Researcher: The target is bacterial acireductone dioxygenase (Fe(2+)-requiring).

Target sequence: MISAYRTQIDKLMTEHGYVTVDVISLNSDHPQKAELRAKFLEEHRHGEDEVRFFVAGRGLFTLHIEDYVYAVLCEKNDLISVPAGTRHWFDMGENPHFVAIRLFNNPEGWVANFTGEDIAGRFPRLED

Starting binder: MKKEKLKEVVERFLQRFFAHEDRDFKYYEIKIYDIEDGGYYVVRAEVYKNGDAEVVSLEFRKR

Here is the predicted structure of the unmutated complex.
């Protein structure tokens, strides 16, 4: 998977200073899919950039910027970058299917800072 | 909502990896909700290989 995209990944890591790469993959058979969906639907932000390159399936990123919420459906060949400090949430759907390459500034990986707001429930979910 | 703002949002947050495609651009559909208003915008944008974006339509819809 990563080797098939190596040139593109290396370019992104060089241009933006990403130092770690891995893959996240979920499907509808995942035994914890409901718990993971509920967690990712909580509004949060990171101290570092959140970068995802989708290589299969789809996922819904929703970004809370000022007085607006931007719902962006990501699918194969989409690269989304959520800059550090941007409030957002991610909806994988009730029956998830996606494969994404994750790129990190910090070798320790992803850390989420939850806002405690119940805002995600006010906006549409990813429907099958 | 202004097209210039929408172009900035797309350029900052969403790009396409073109290594596996022959197309010069991809259409994106983005839904934008006003937190205080009951409506939303459906925005179509063309995103090019260099990361530039062009908003090609903007429709308001009721929720």
């Amino acid at each position: 998977m990563i080797s098939a995209y190596r040139t593109q990944i290396d370019k992104l890591m060089t241009e933006h200073g990403y130092v770690t790469v891995d893959v996240i993959s979920l499907n509808s058979d995942h035994p914890q899919k409901a718990e993971l969906r509920a967690k990712f639907l909580e509004e949060h932000r990171h101290g570092e950039d959140e970068v995802r390159f989708f290589v299969a399936g789809r996922g819904l990123f929703t970004l809370h910027i000022e007085d607006y919420v931007y719902a962006v459906l990501c699918e194969k060949n989409d690269l989304i970058s959520v800059p550090a400090g941007t409030r957002h949430w991610f909806d994988m759907g009730e029956n998830p299917h996606f494969v994404a390459i994750r790129l990190f500034n910090n070798p320790e990986g992803w850390v989420a800072n939850f806002t405690g707001e119940d805002i995600a429930g006010r906006f549409p979910r990813l429907e099958d | 909502m202004k097209k210039e703002k929408l172009k900035e949002v797309v350029e900052r947050f969403l790009q396409r990896f073109f290594a596996h495609e022959d197309r010069d651009f991809k259409y994106y559909e983005i839904k934008i909700y006003d937190i205080e208003d009951g409506g939303y915008y459906v925005v179509r944008a063309e995103v090019y290989k260099n990361g530039d974006a062009e908003v090609v339509s903007l429709e308001f819809r009721k929720r």

Modeller: All structures and outcomes here are computed predictions, not measurements.

Researcher: The first round edits the binder with L14D, F17I, K26R and E29L. On the target, L14 touches V72; F17 meets Q8, L12, F53 and N77; K26 pairs with E75 and D78; E29 grazes A71. What happens?

Modeller: The design ranks lower, so the start remains the reference. D14 loses steady contact and I17 keeps only target L12, while R26 still pairs with D78. Lost hydrophobic packing is the likely cost.

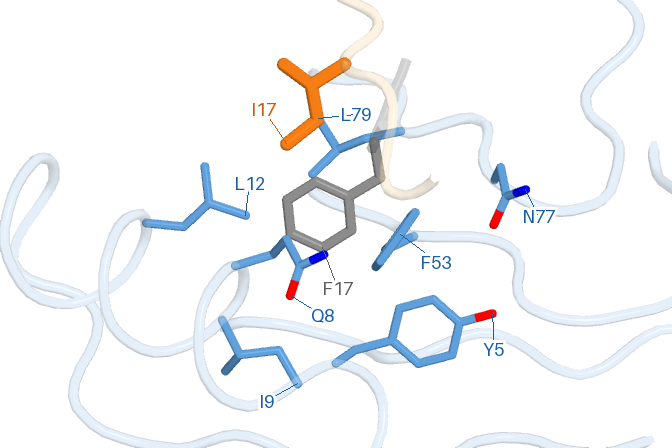
F17I near target Q8, L12 and F53, with the old side chain gray, the new orange and target residues blue. Throughout, dashed lines are the polar contacts of just the one model drawn; the text goes by what most predictions agree on, which may be fewer bonds.

Researcher: What about E21L, I30S, K31F and I35Y? The old residues respectively contact target N77, V72, the A71 backbone, and a patch including H64, V69 and R122.

Modeller: A large predicted loss. The pose shifts, S30 leaves target V72, and Y35 reaches I119 but loses V69 and R122. Serine may be too small and polar, and tyrosine too bulky.

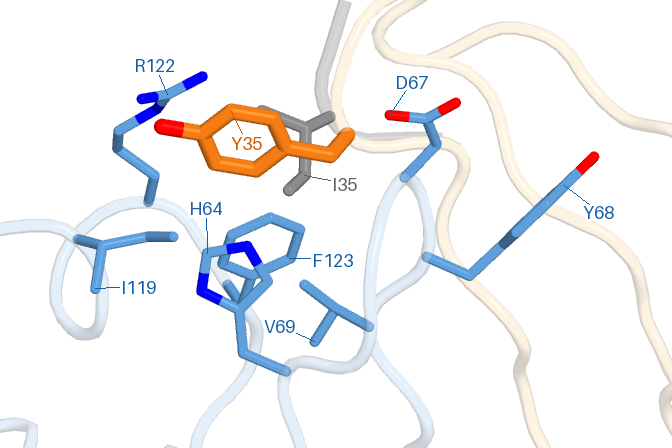
I35Y beside target H64, V69 and I119.

Researcher: And H20V, K26N, Y33K and D34F? H20 touches target Y5, K26 the E75/D78 pair, Y33 V69, F123 and P124, and D34 Y68.

Modeller: This scores far below the reference. In a shifted pose, N26 lacks the salt bridges and K33 loses target P124. Removing that charge and that ring probably contributes.

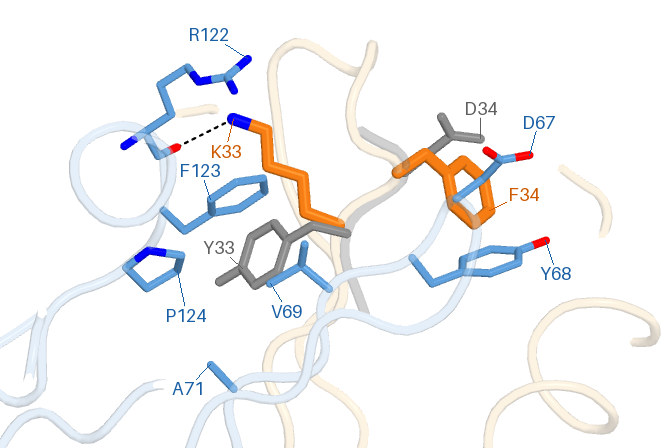
Y33K and D34F near target Y68, F123 and P124.

Researcher: Next come A19H, D22F, I32K and Y33F. A19 touches target Q8, D22 has no steady partner, I32 meets Y68 and Y70, and Y33 covers F123 and P124.

Modeller: It ranks higher and becomes the reference. The pose shifts: F22 nestles among target Q8, K11, L12, F53 and L79, and H19 bonds backbone to backbone with L79. K32 keeps its partners, and F33 adds packing against V69. Burying F22 plausibly helps, though no edit is isolated.

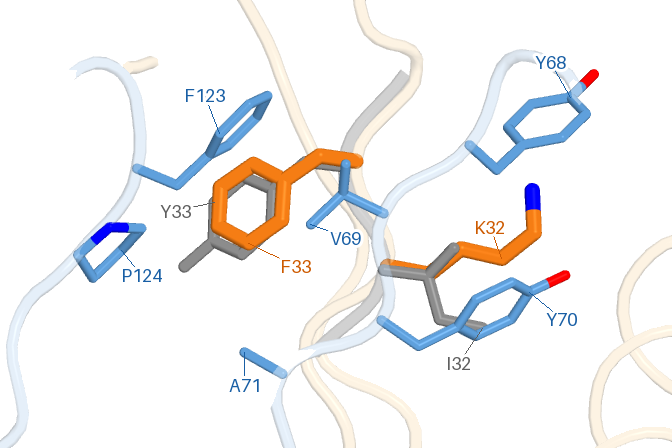
Y33F and I32K near target Y68, Y70 and F123.

Researcher: How do F18Y, K31R, D34S and R63F fare? F18 now lies against target V72, C74 and I80. K31 bonds to A71, D34 touches Y68, and R63 meets R122 and F123.

Modeller: The design is far less likely to bind, by the model, and cannot be placed reliably. A hydroxyl may suit F18's nonpolar surroundings poorly, but there are no contacts to confirm that.

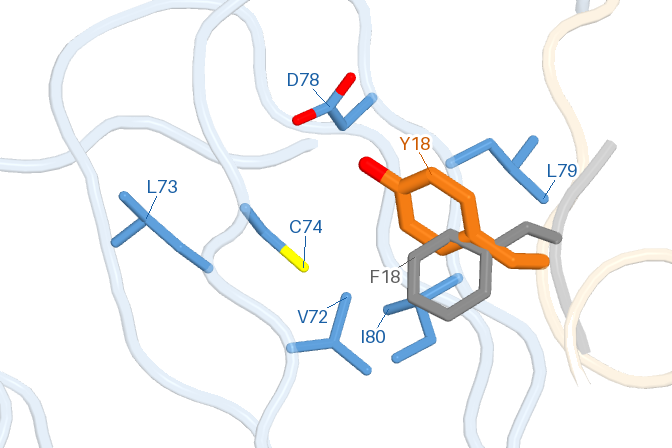
F18Y beside target V72, C74 and I80.

Researcher: Consider F17M, F18T, F33W and I35T. F17 now rests on target L63, I65 and P83, F18 around I80, F33 around F123, and I35 around H64 and V69.

Modeller: Predicted affinity decreases sharply, with no dependable pose. The threonines may supply too little nonpolar surface, although the cause stays unresolved.

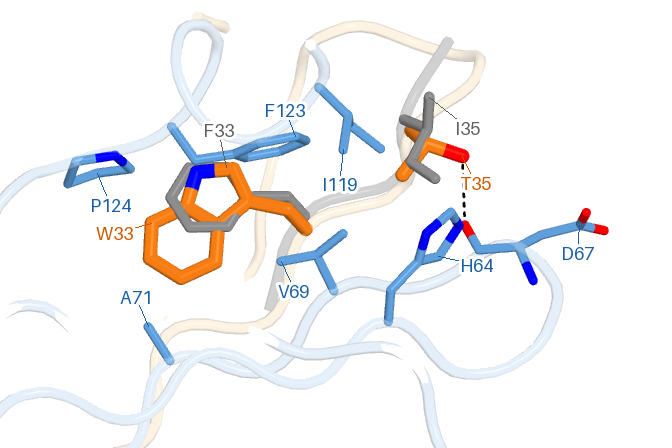
I35T and F33W near target H64, V69 and F123.

Researcher: What of F17V, F22I, I30Y and I35V? The original side chains cover target patches around L63, F53, Y70/V72 and H64, respectively.

Modeller: It ranks far lower, and its placement is uncertain. The replacements at 17, 22 and 35 are hydrophobic but smaller, hinting that reach and shape matter too.

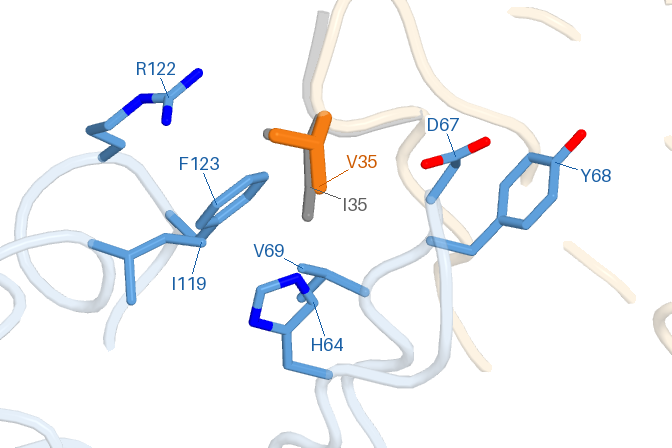
I35V near target H64, D67 and V69.

Researcher: Then F17Y, F33D and R63V? F17 touches target L63, I65 and P83; F33 covers V69, F123 and P124; R63 meets R122 and F123.

Modeller: The predicted loss is large. Y17 preserves its contacts, but D33 loses packing with target V69 and P124, and V63 disengages. Those last edits seem likelier culprits, especially a charge placed against nonpolar surface.

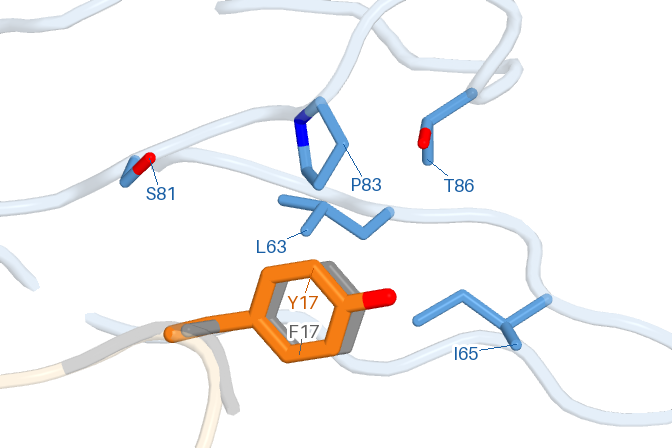
F17Y beside target L63, I65 and P83.

Researcher: Take F13I, F18V, F22Q and K32T. F13 spans target L63, I65, Y70 and V72; F18 sits by I80, F22 by F53, and K32 by Y68 and Y70.

Modeller: That scores below the reference. The pose moves, I13 loses target V72, V18 makes only a backbone bond to L79, Q22 lets go, and T32 loses Y68. The missing rings probably leave less surface buried.

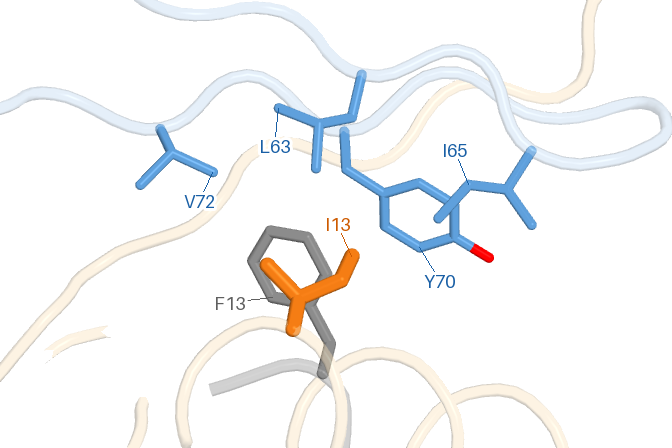
F13I among target L63, I65, Y70 and V72.

Researcher: And F17L, F22S, F33L and R63V? F17 occupies the target's L63 patch and F22 its F53 patch, while F33 and R63 share F123.

Modeller: By the model, binding is much less likely. No trustworthy pose emerges, so blaming lost aromatic packing is conjecture.

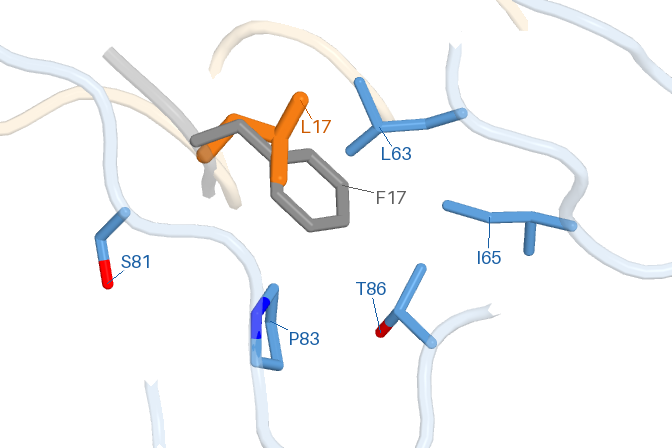
F17L near target L63, I65 and P83.

Researcher: Suppose F17L comes with V9A and Y28W. F17 touches target L63, I65 and P83, V9 brushes Y70, and Y28 skims V72 and D78.

Modeller: Predicted affinity decreases. W28 settles against target V72 and D78, but L17 trades I65 and P83 for I80, and binder H19 loses its backbone bond. A ring may fit position 17 better.

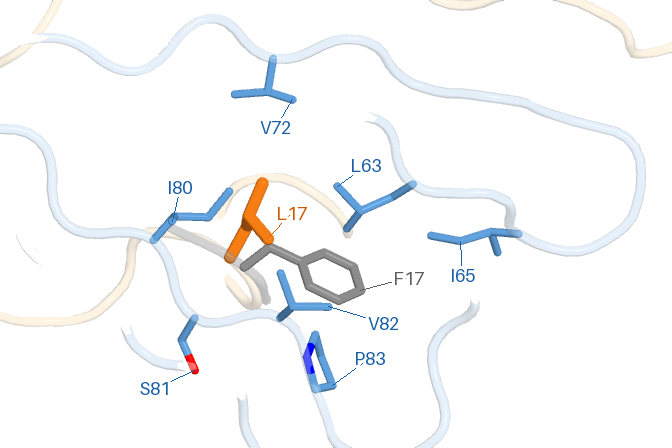
F17L near target L63, I80 and P83.

Researcher: What follows from F13D, F18Y, H19I and R63I? F13 and F18 share target V72, H19 meets L79 and S81, and R63 meets R122 and F123.

Modeller: The design scores far below the reference. D13 hydrogen-bonds to target Y70 but loses L63 and V72. Y18 moves to L79, I19 loses its backbone bond, and I63 detaches. The new polar bond seemingly cannot replace the lost packing.

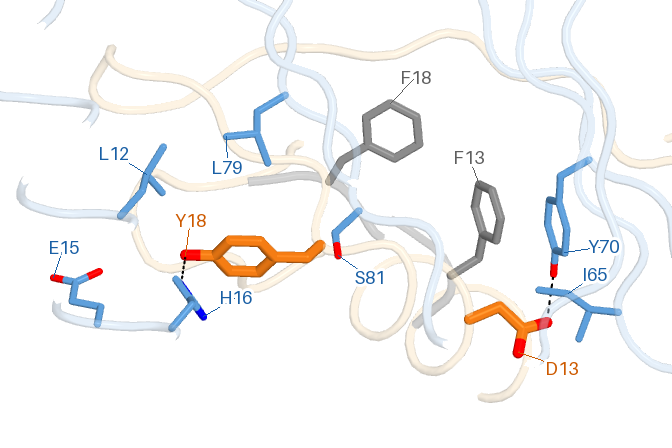
F18Y and F13D near target I65, Y70 and L79.

Researcher: How about F17Y, K26R and I35L? F17 lies on target L63, I65 and P83, K26 pairs with E75 and D78, and I35 meets H64, D67, V69 and R122.

Modeller: A predicted gain, making this the reference. Y17 holds the same contacts. R26 keeps the salt bridges and adds a hydrogen bond to the target's L73 backbone, while L35 also reaches F123. Extending existing contacts may explain it, though the credit cannot be divided.

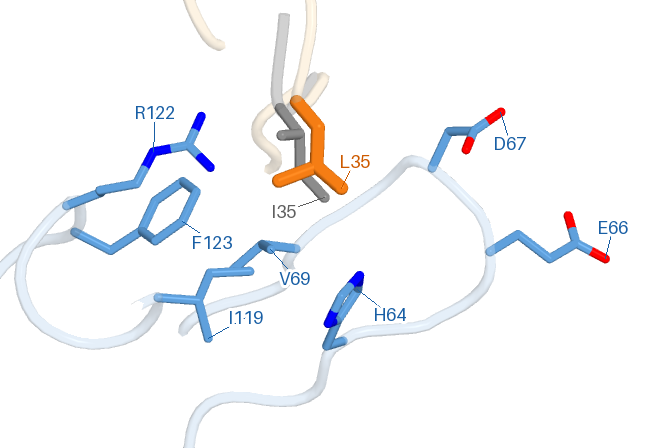
I35L beside target H64, V69 and F123.

Researcher: Now Y17F, H19I and R23S. Y17 covers the target's L63 patch, H19 meets L79 and S81, and R23 bonds to N77 and pairs with D78.

Modeller: The ranking is essentially unchanged, and the reference stays. F17 matches tyrosine's contacts, I19 keeps the backbone bond and adds target L12, and S23 loses the salt bridge. Gains may offset losses, or these differences may matter little.

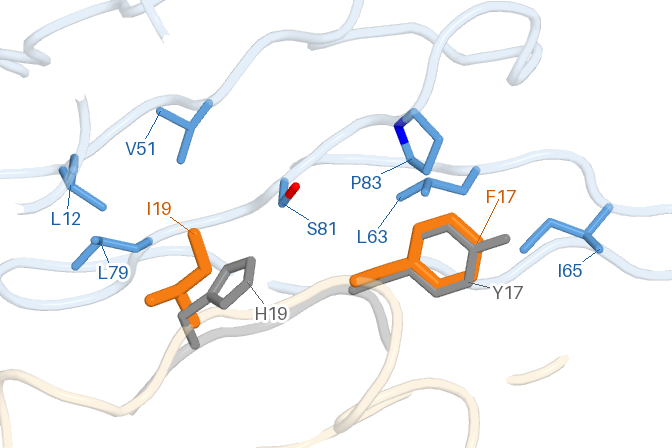
Y17F and H19I near target L12, L63 and L79.

Researcher: What about F13M, R16N, E21R and D34E? F13 spans target L63, I65, Y70 and V72, R16 grazes S81, E21 sits near like-charged E15, and D34 touches Y68.

Modeller: It ranks far lower. M13 retains only target Y70, R21 finds no steady partner, and N16 and E34 change little. Losing the ring probably outweighs any relief from repulsion.

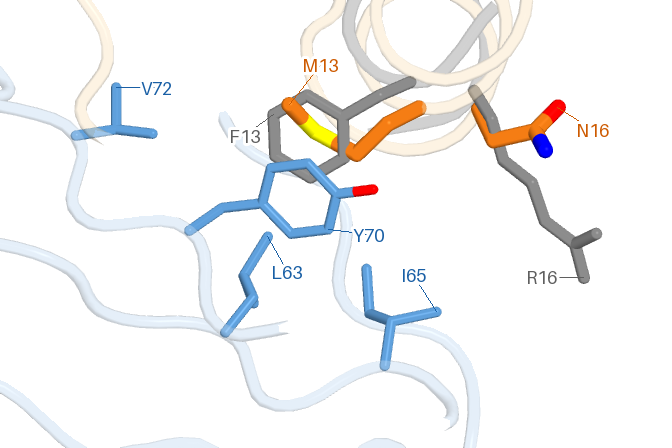
F13M and R16N with target L63, I65, Y70 and V72.

Researcher: And H19F, K31E and V55A? H19 and K31 make backbone bonds to target L79 and A71, respectively; V55 has no lasting target contact.

Modeller: Predicted affinity decreases steeply. With no reliable pose, contacts cannot explain why.

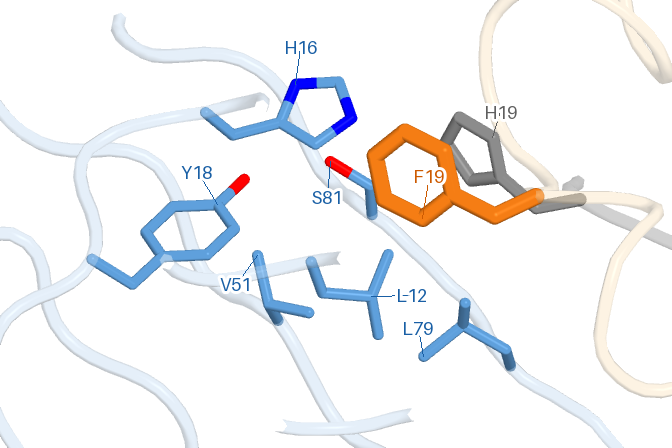
H19F near target L12, L79 and S81.

Researcher: Then F13M, F22Q and R63F? F13 covers the target's L63/Y70 patch, F22 its L12/F53 patch, and R63 meets R122 and F123.

Modeller: A large predicted loss. M13 touches only target Y70, Q22 only N77, and F63 nothing steadily. Reduced hydrophobic burial again seems likely.

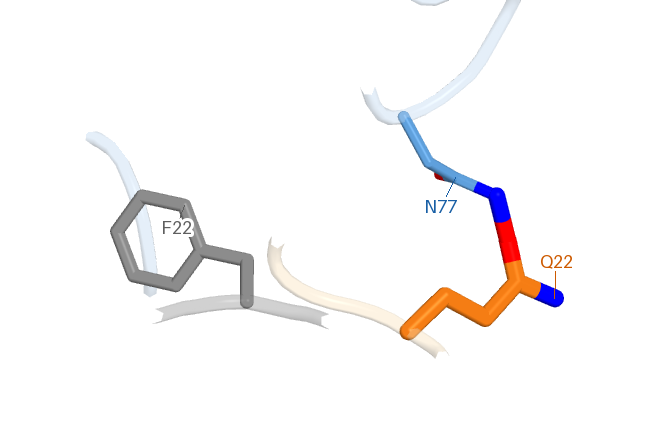
F22Q near target N77, with the old binder laid onto the new pose.

Researcher: Which design ranks highest overall?

Modeller: The one carrying A19H, D22F, I32K and Y33F, followed by F17Y, K26R and I35L. It scores far above the start, with a confidently predicted interface.

Final binder: MKKEKLKEVVERFLQRYFHHEFRDFRYYEIKKFDLEDGGYYVVRAEVYKNGDAEVVSLEFRKR

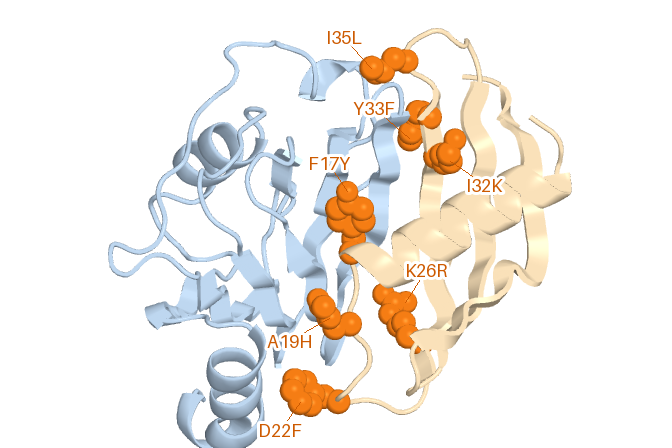
The whole final complex, with the target pale blue, the binder pale orange and side chains differing from the start as orange spheres.

Researcher: What does this target want from a binder?

Modeller: The predictions favor broad hydrophobic coverage anchored by backbone hydrogen bonds. Binder positions 31, 33 and 35 pair with the backbone of target A71, V69 and D67, and positions 17 and 19 with S81 and L79.

Around these bonds, they favor rings: phenylalanine at 13 against target L63, I65, Y70 and V72; phenylalanine or tyrosine at 17 by P83; and phenylalanine at 18 by I80, at 22 by L12 and F53, and at 33 by F123 and P124. Leucine suits 35, a positive side chain at 26 complements target E75 and D78, and arginine at 63 reaches the R122 backbone.

They disfavor replacing those rings with smaller, polar or charged side chains, or removing the positive charge at 26 or 63. Since the edits come in groups, each preference remains an inference.